Interviewer: A glycine in a target loop, with several binder side chains gathered around it, marks this site on a bacterial MutT/NUDIX family protein. The binder is a nanobody, numbered sequentially rather than by an antibody scheme.

The target sequence is: MNKEVRVGVASVILREGLILLGERIGSHGAHTWATPGGHLELGESIEECAKRETFEETGLVVDSMKKLGFTNDIFEKENKHYVTLFVLASCTDGEPQVSEPDKCKQWKWCKLDDLPHPLFLPLTNLLQENPNLSEVT

The starting nanobody is: EVKLVESGGGLVQPGGSLRLSCAASGFTISDTYMGWYRQTPGKQRDLVADIDYDGGTGYGDSVKGRFTISRDNTKNTVYLQMNSLKPEDTAVYYCAAVDADDYDYHYWGQGTQVTVSS

Computed backbone of the complex, before any changes:
């Protein structure tokens, strides 16, 4: 049993009022919808992690990071615990690819007032605390 | 060492049934997320069915109602019952498990061929 708290970085990508979400499979939160993201690695900046994970999962190149907040996410069923750092990242062109088909079924540009359900727990927690996805200082 | 060994593949006529087995060793299947994926040449692997820690199941859209994933914790084995098989179900079927301590990858078996043809 892993007793460590892990740190994740998640990238909120908005394009023309739509948020990029993927349908998770093959891990905790399977069959829920989440932003691109992954583990923060030793010595990696938050910006580096956001860019790396987004590119690895979607093929998209992002920049211009703004803080959106953090969440304390306890996955009781899986006995996992994450602190997730959310950033707003810019990406003006390109379409997401399913680069990791064992972990993601599809990517979708979703309306913020008509999100797919269920949402991945960290994203649910973010939206409860920051429903307008506003930069925090 | 984690090992996943699939069995039960073969040649079957359309409308037929097969039952795949995945025997696991080196870990306890009730401690992790398990699944069946399939792959045809030139395409990425697709999720077929999965079973989570407490036994909750999920299915790919094209197999809902025809395939059933189950597990036997006393044999440390996951099964895929495939009914009403169609030619489009022809693929190599892989058993997969997520590492309980590292969320970033699956362990994979060698795969078993399922061929559905008249």
């Amino acid at each position: 049993m892993n007793k460590e708290v892990r740190v994740g970085v998640a990238s909120v990508i908005l394009r023309e009022g739509l948020i990029l979400l993927g349908e998770r499979i093959g891990s905790h939160g399977a069959h829920t919808w989440a932003t691109p993201g992954g583990h923060l690695e030793l010595g990696e900046s938050i910006e580096e992690c956001a860019k790396r994970e987004t590119f690895e999962e979607t093929g998209l190149v992002v920049d211009s990071m703004k803080k959106l907040g953090f969440t304390n996410d306890i996955f009781e069923k899986e006995n996992k615990h994450y602190v997730t750092l959310f950033v707003l990242a810019s990406c003006t062109d390109g379409e997401p690819q399913v680069s990791e088909p064992d972990k993601c079924k599809q990517w979708k540009w979703c309306k913020l007032d008509d999100l797919p359900h269920p949402l991945f727990l960290p994203l649910t927690n973010l939206l409860q605390e920051n429903p307008n996805l506003s930069e925090v200082t | 060492e984690v090992k996943l060994v699939e069995s039960g593949g073969g040649l079957v006529q359309p409308g037929g049934s097969l039952r795949l087995s995945c025997a696991a060793s080196g870990f306890t299947i009730s401690d992790t997320y398990m699944g069946w994926y399939r792959q045809t040449p030139g395409k990425q692997r697709d999720l077929v069915a999965d079973i989570d820690y407490d036994g909750g199941t999920g299915y790919g859209d094209s197999v809902k109602g025809r395939f059933t994933i189950s597990r036997d914790n006393t044999k440390n084995t996951v099964y895929l019952q495939m009914n009403s098989l169609k030619p489009e179900d022809t693929a190599v079927y892989y058993c997969a498990a997520v590492d309980a301590d590292d969320y970033d990858y699956h362990y994979w078996g060698q795969g078993t061929q399922v061929t559905v043809s008249s």

How do they meet?

Designer: Every structure and binding outcome here comes from computational prediction, not measurement. That glycine, target Gly26, lies against the binder's Tyr33 in CDR1 and Val98 and His106 in CDR3. CDR2 reaches target His31, Lys77 and Glu78, while framework residues meet the loop around target Asp102.

Interviewer: The first round changes the binder's aspartate 52 to tyrosine and histidine 106 to alanine. What happens?

Designer: Predicted affinity falls sharply, so the starting design stays. Asp52 in CDR2 forms a salt bridge with target Lys77, and His106 hydrogen-bonds to target Asp102 and the Gly26 backbone. Neither new side chain offers the same chemistry, but the variant cannot be placed reliably, and the blame cannot be divided.

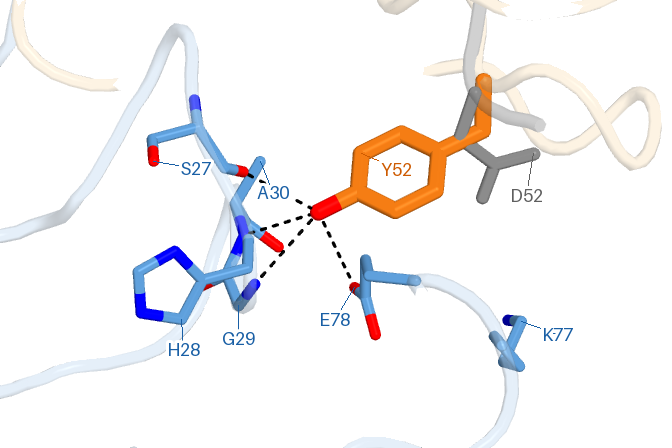
Aspartate 52 to tyrosine, with the old side chain gray, the new one orange, and target residues including Lys77 and Glu78 blue. The close-ups each come from a single predicted structure, whose polar contacts are dashed; the description keeps to bonds found in a majority of the models.

Interviewer: What about tyrosine 53 to isoleucine with tyrosine 103 to glutamate?

Designer: The modelled interface improves, making this the best design so far. In CDR3, Tyr103 simply rests against target His28 and Lys80. Glutamate keeps that packing, adding a salt bridge to Lys80 and hydrogen bonds to target His28 and Tyr82. In CDR2, Ile53 still touches target Glu78 but leaves Lys77. The new polar contacts plausibly explain the gain, though the replacements come together.

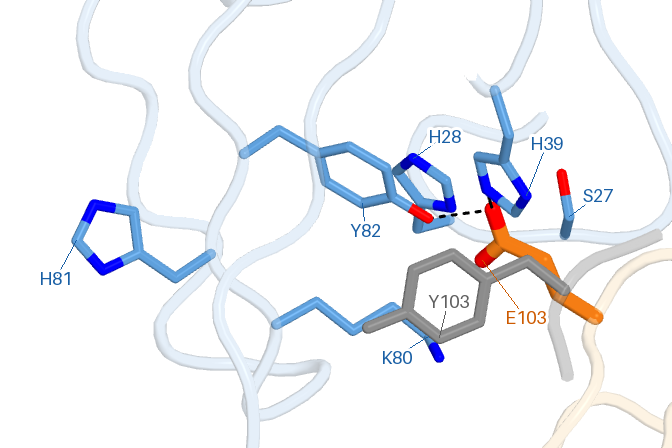
Tyrosine 103 to glutamate, beside target His28, Lys80 and Tyr82.

Interviewer: On that background, take isoleucine 53 to lysine, glycine 58 to serine, alanine 100 to glutamate and glutamate 103 to serine.

Designer: That set is predicted to be severely damaging and is dropped. Binder positions 58 and 100 only graze the target beforehand, whereas Glu103 pairs with target Lys80. Short, neutral serine cannot supply that charge, making it a suspect, but no dependable structure emerges to check.

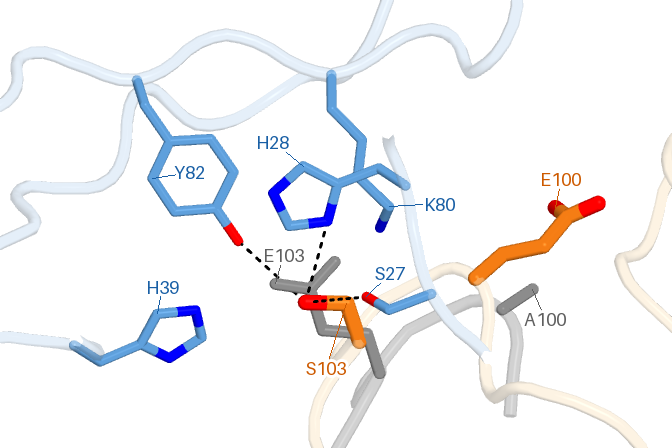
Glutamate 103 to serine and alanine 100 to glutamate, with target His28, Lys80 and Tyr82.

Interviewer: And isoleucine 53 to glutamate alone?

Designer: Predicted binding is reduced, so isoleucine stays. Both side chains lie against Glu78 on a target helix. The likely cost is putting one negative charge beside another.

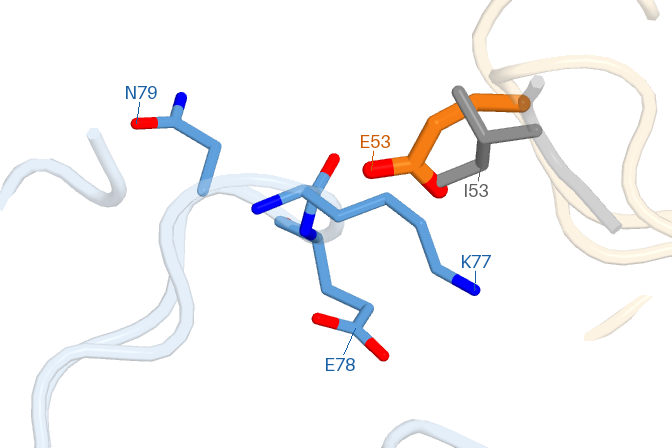
Isoleucine 53 to glutamate, near target Lys77, Glu78 and Asn79.

Interviewer: How does CDR3 respond to valine 98 to glutamine, alanine 100 to leucine, glutamate 103 to aspartate and histidine 106 to arginine?

Designer: Predicted affinity rises, and all four are carried forward. Where His106 hydrogen-bonds to target Asp102, the longer, positive arginine forms a salt bridge with it and bonds to the target backbone at Ile25, Gly26 and Asp102. Asp103 retains the links to target Lys80 and Tyr82. Gln98 touches target Ser27 instead of Gly26, and Leu100 finds no lasting partner. Binder Asp50 also gains a bond to the target's Gly26 backbone. Arginine is an appealing explanation, but this round does not isolate it.

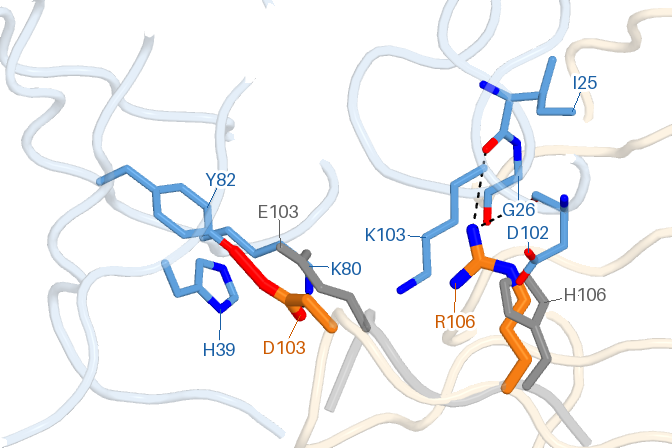
Glutamate 103 to aspartate and histidine 106 to arginine, with target Gly26, Lys80, Tyr82 and Asp102.

Interviewer: What does isoleucine 53 to tryptophan do?

Designer: The modelled interface deteriorates badly, and isoleucine is retained. Tryptophan touches target Lys77 as well as Glu78, but the neighbouring binder Asp52 loses its salt bridge to Lys77. Binder Asp50 and Asp103 also lose some packing. The bulky ring may gain its contact by unsettling others.

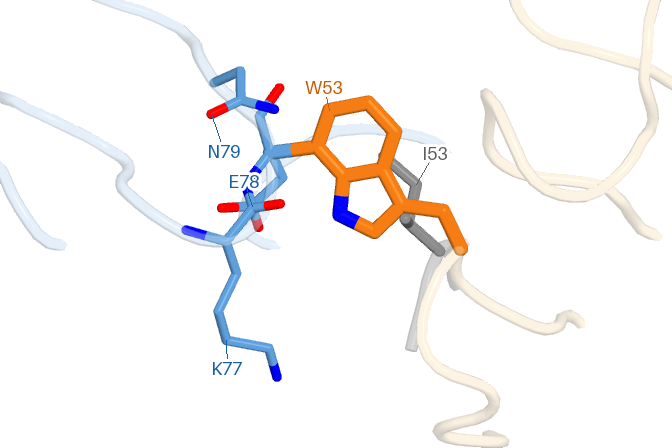
Isoleucine 53 to tryptophan, beside target Lys77 and Glu78.

Interviewer: Suppose we change aspartate 103 to glutamate again.

Designer: Predicted binding is essentially unchanged, and the best design so far keeps aspartate. Either acid pairs with target Lys80 and hydrogen-bonds to Tyr82. Glutamate adds bonds to target His28 and His39, while binder Arg106 loses its bond to target Ile25. Charge seems to matter more here than exact length.

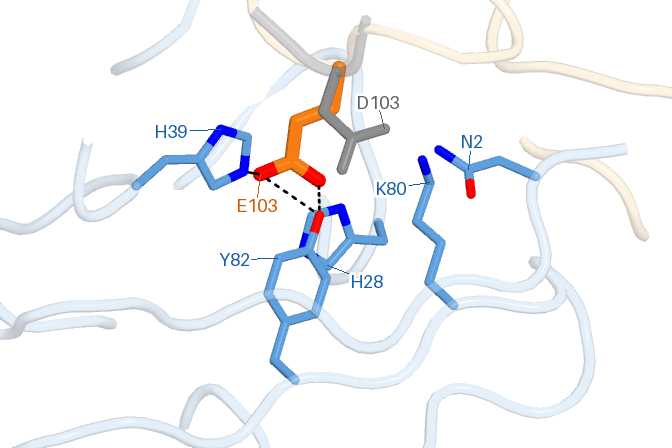
Aspartate 103 to glutamate, among target His28, His39, Lys80 and Tyr82.

Interviewer: How about tyrosine 33 to asparagine with aspartate 50 to serine?

Designer: The pair is far inferior by the score and is set aside. Tyr33 lies along the target's Gly26 loop and hydrogen-bonds to target Glu78. Asp50 in CDR2 bonds to target His31 and the Gly26 backbone. Smaller side chains may leave that loop unsupported, although the variant's placement is too uncertain to tell.

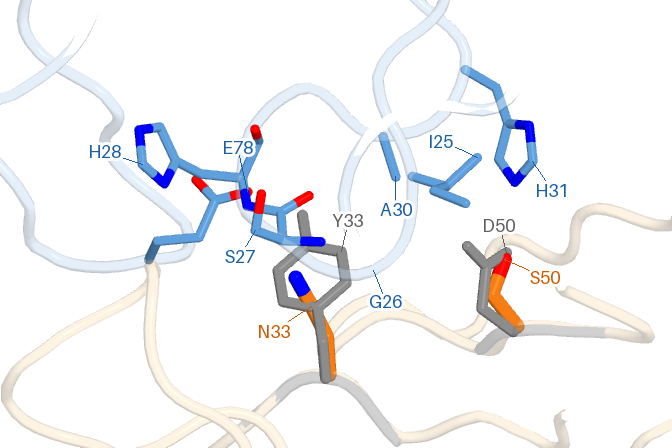
Tyrosine 33 to asparagine and aspartate 50 to serine, laid onto the earlier design's pose near target Gly26, His31 and Glu78.

Interviewer: And tyrosine 33 to aspartate with glycine 58 to tyrosine?

Designer: Predicted affinity falls steeply, so neither is kept. Asp33 only brushes the loop that tyrosine covers. Tyr58 in CDR2 settles against target His31, but binder Asp50 loses its hold on target Gly26, and binder Asp52 its salt bridge. Removing the ring at 33 is a plausible cause, though added bulk at 58 could contribute.

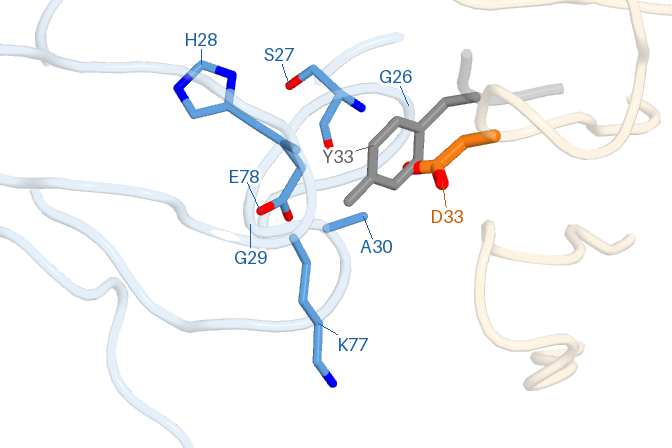
Tyrosine 33 to aspartate, with target Gly26, Ser27, Ala30 and Glu78.

Interviewer: This round combines tyrosine 33 to tryptophan, tyrosine 59 to threonine, aspartate 103 to leucine and arginine 106 to serine. What follows?

Designer: Predicted binding is greatly reduced, and the set is discarded. Leu103 and Ser106 give up the salt bridges to target Lys80 and Asp102. Trp33 still meets the target's Gly26 loop but loses His28 and Glu78, while position 59 in CDR2 loses its backbone bond to target Lys105. With losses so widespread, no single replacement can be blamed.

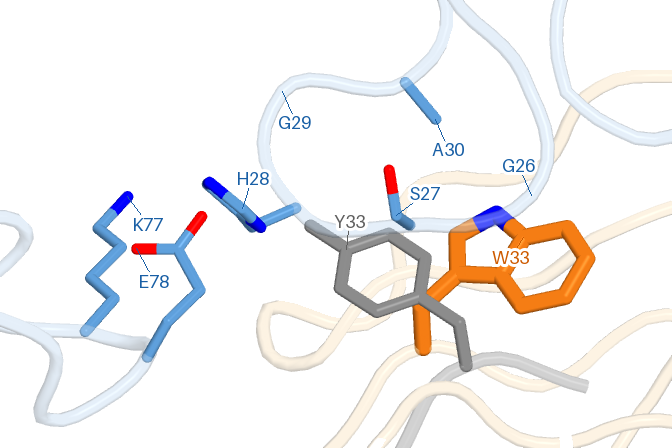
Tyrosine 33 to tryptophan, near target Gly26, Ser27, His28 and Glu78.

Interviewer: What of tyrosine 33 to phenylalanine by itself?

Designer: It is inferior by the score, so tyrosine stays. Phenylalanine lacks only the hydroxyl. It still covers target Gly26, Ser27 and Ala30, but loses contact with His28 and the hydrogen bond to Glu78. This suggests that the hydroxyl contributes beyond the ring's packing.

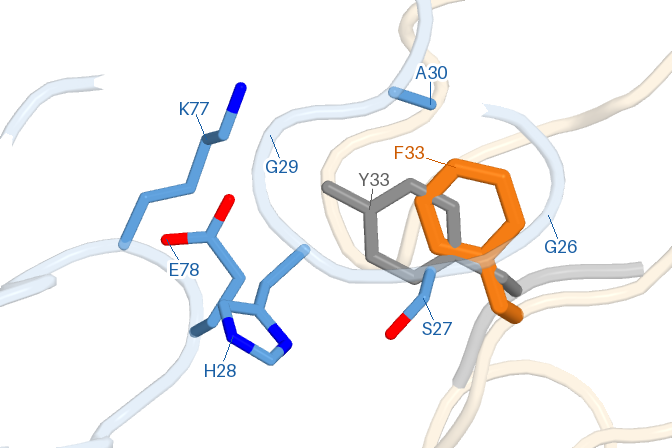
Tyrosine 33 to phenylalanine, beside target Gly26, His28, Ala30 and Glu78.

Interviewer: Now consider tyrosine 33 to arginine, aspartate 52 to glycine, glycine 58 to tyrosine and leucine 100 to isoleucine.

Designer: Together they are predicted to be highly damaging, and none is adopted. The binder gives up both the Tyr33 ring and the acid that pairs with target Lys77. Those losses could account for it, but without a trustworthy arrangement the new contacts are unknown.

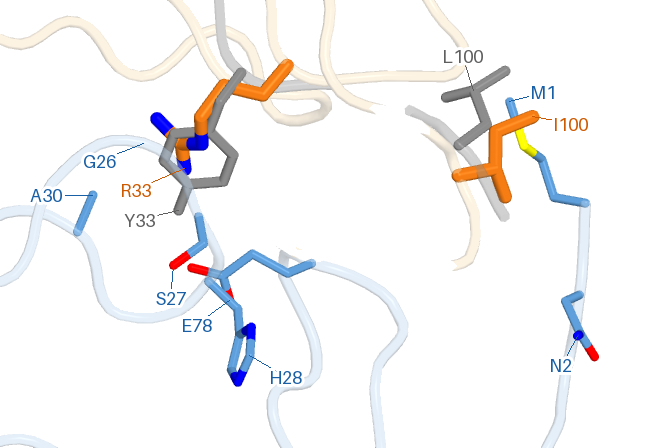
Tyrosine 33 to arginine and leucine 100 to isoleucine, with target Asn2, Gly26, His28 and Glu78.

Interviewer: What happens with glutamine 98 to valine?

Designer: Predicted binding is improved, so this return to the starting residue gives the best design so far. Both side chains touch target Ser27, so the local contact does not explain the gain. Elsewhere, binder Asp103 gains hydrogen bonds to target His28 and His39, while binder Arg106 loses its bond to target Gly26. Compact, branched valine may help position CDR3.

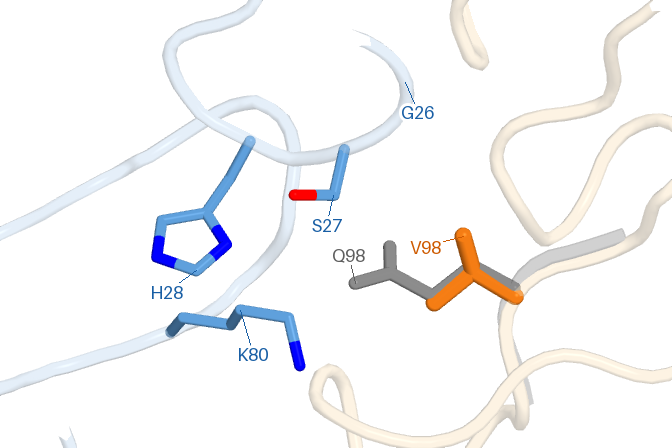
Glutamine 98 to valine, near target Gly26, Ser27 and His28.

Interviewer: From there, what about aspartate 50 to lysine and leucine 100 to phenylalanine?

Designer: Predicted affinity falls a long way, and both are rejected. Leu100 hardly reaches target Lys80, whereas Asp50 bonds to target Gly26 and His31. A long, positive side chain probably suits that spot poorly, but the complex is not modelled with confidence, and phenylalanine may share the blame.

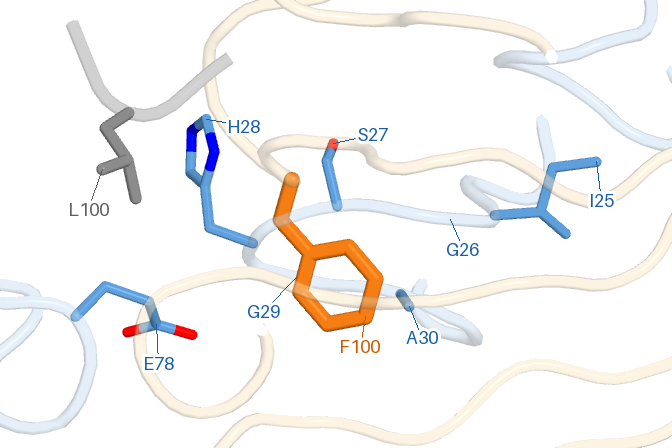
Leucine 100 to phenylalanine, laid onto the earlier design's pose, with target Gly26, Ser27 and His28.

Interviewer: And serine 30 to aspartate, isoleucine 53 to tyrosine, aspartate 103 to tryptophan and tyrosine 105 to lysine?

Designer: The modelled interface deteriorates markedly, so the best design so far stands. Trp103 spreads over target Arg6, His39, Lys80 and Tyr82, but without aspartate's salt bridge and hydrogen bonds. Tyr53 adds bonds to the target backbone at Lys77 and Glu78, and binder Asp54 gains a salt bridge to Lys77. Binder positions 30 and 105 have no stable contact before or after. Losing the acid at 103 may outweigh the gains, though it is not changed alone.

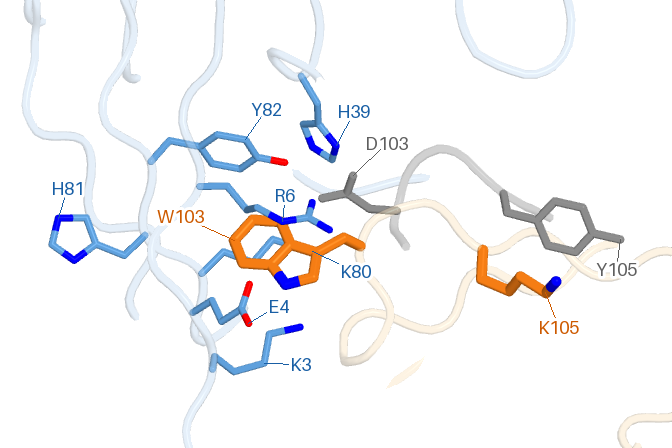
Aspartate 103 to tryptophan and tyrosine 105 to lysine, with target Arg6, His39, Lys80 and Tyr82.

Interviewer: Which design ranks highest overall?

Designer: The one from the glutamine 98 to valine round, which is far superior to the start by the score and has a confidently predicted interface. Its net replacements are tyrosine 53 to isoleucine, alanine 100 to leucine, tyrosine 103 to aspartate and histidine 106 to arginine.

Its sequence is: EVKLVESGGGLVQPGGSLRLSCAASGFTISDTYMGWYRQTPGKQRDLVADIDIDGGTGYGDSVKGRFTISRDNTKNTVYLQMNSLKPEDTAVYYCAAVDLDDDDYRYWGQGTQVTVSS

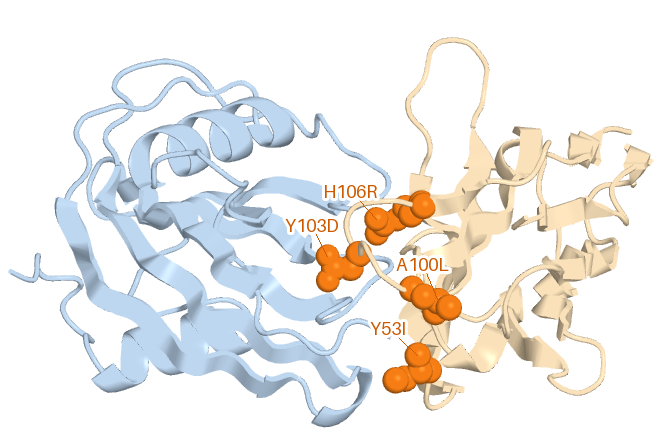
The whole final complex, with the target pale blue, the binder pale orange, and side chains that differ from the start as orange spheres.

Interviewer: So what does this target want from a binder?

Designer: The predictions favor matched charges around a well-covered Gly26 loop. At binder position 103, either acid suits target Lys80, Tyr82 and the nearby histidines. At 33, they favor tyrosine, with its ring on the loop and its hydroxyl toward target Glu78. Valine is preferred to glutamine at 98, and isoleucine to glutamate or tryptophan at 53.

With evidence only from combined replacements, they also favor binder Arg106 facing target Asp102, Asp50 facing target His31, and Asp52 facing target Lys77. Framework contacts, including binder Tyr37 and Trp108 against target Asp102, appear at both start and finish but go untested.

The predictions argue against stripping those charges, losing the tyrosine at 33, or setting an acid or a very bulky ring at 53 beside target Glu78. Extra packing appears to be a poor trade when it costs an existing salt bridge.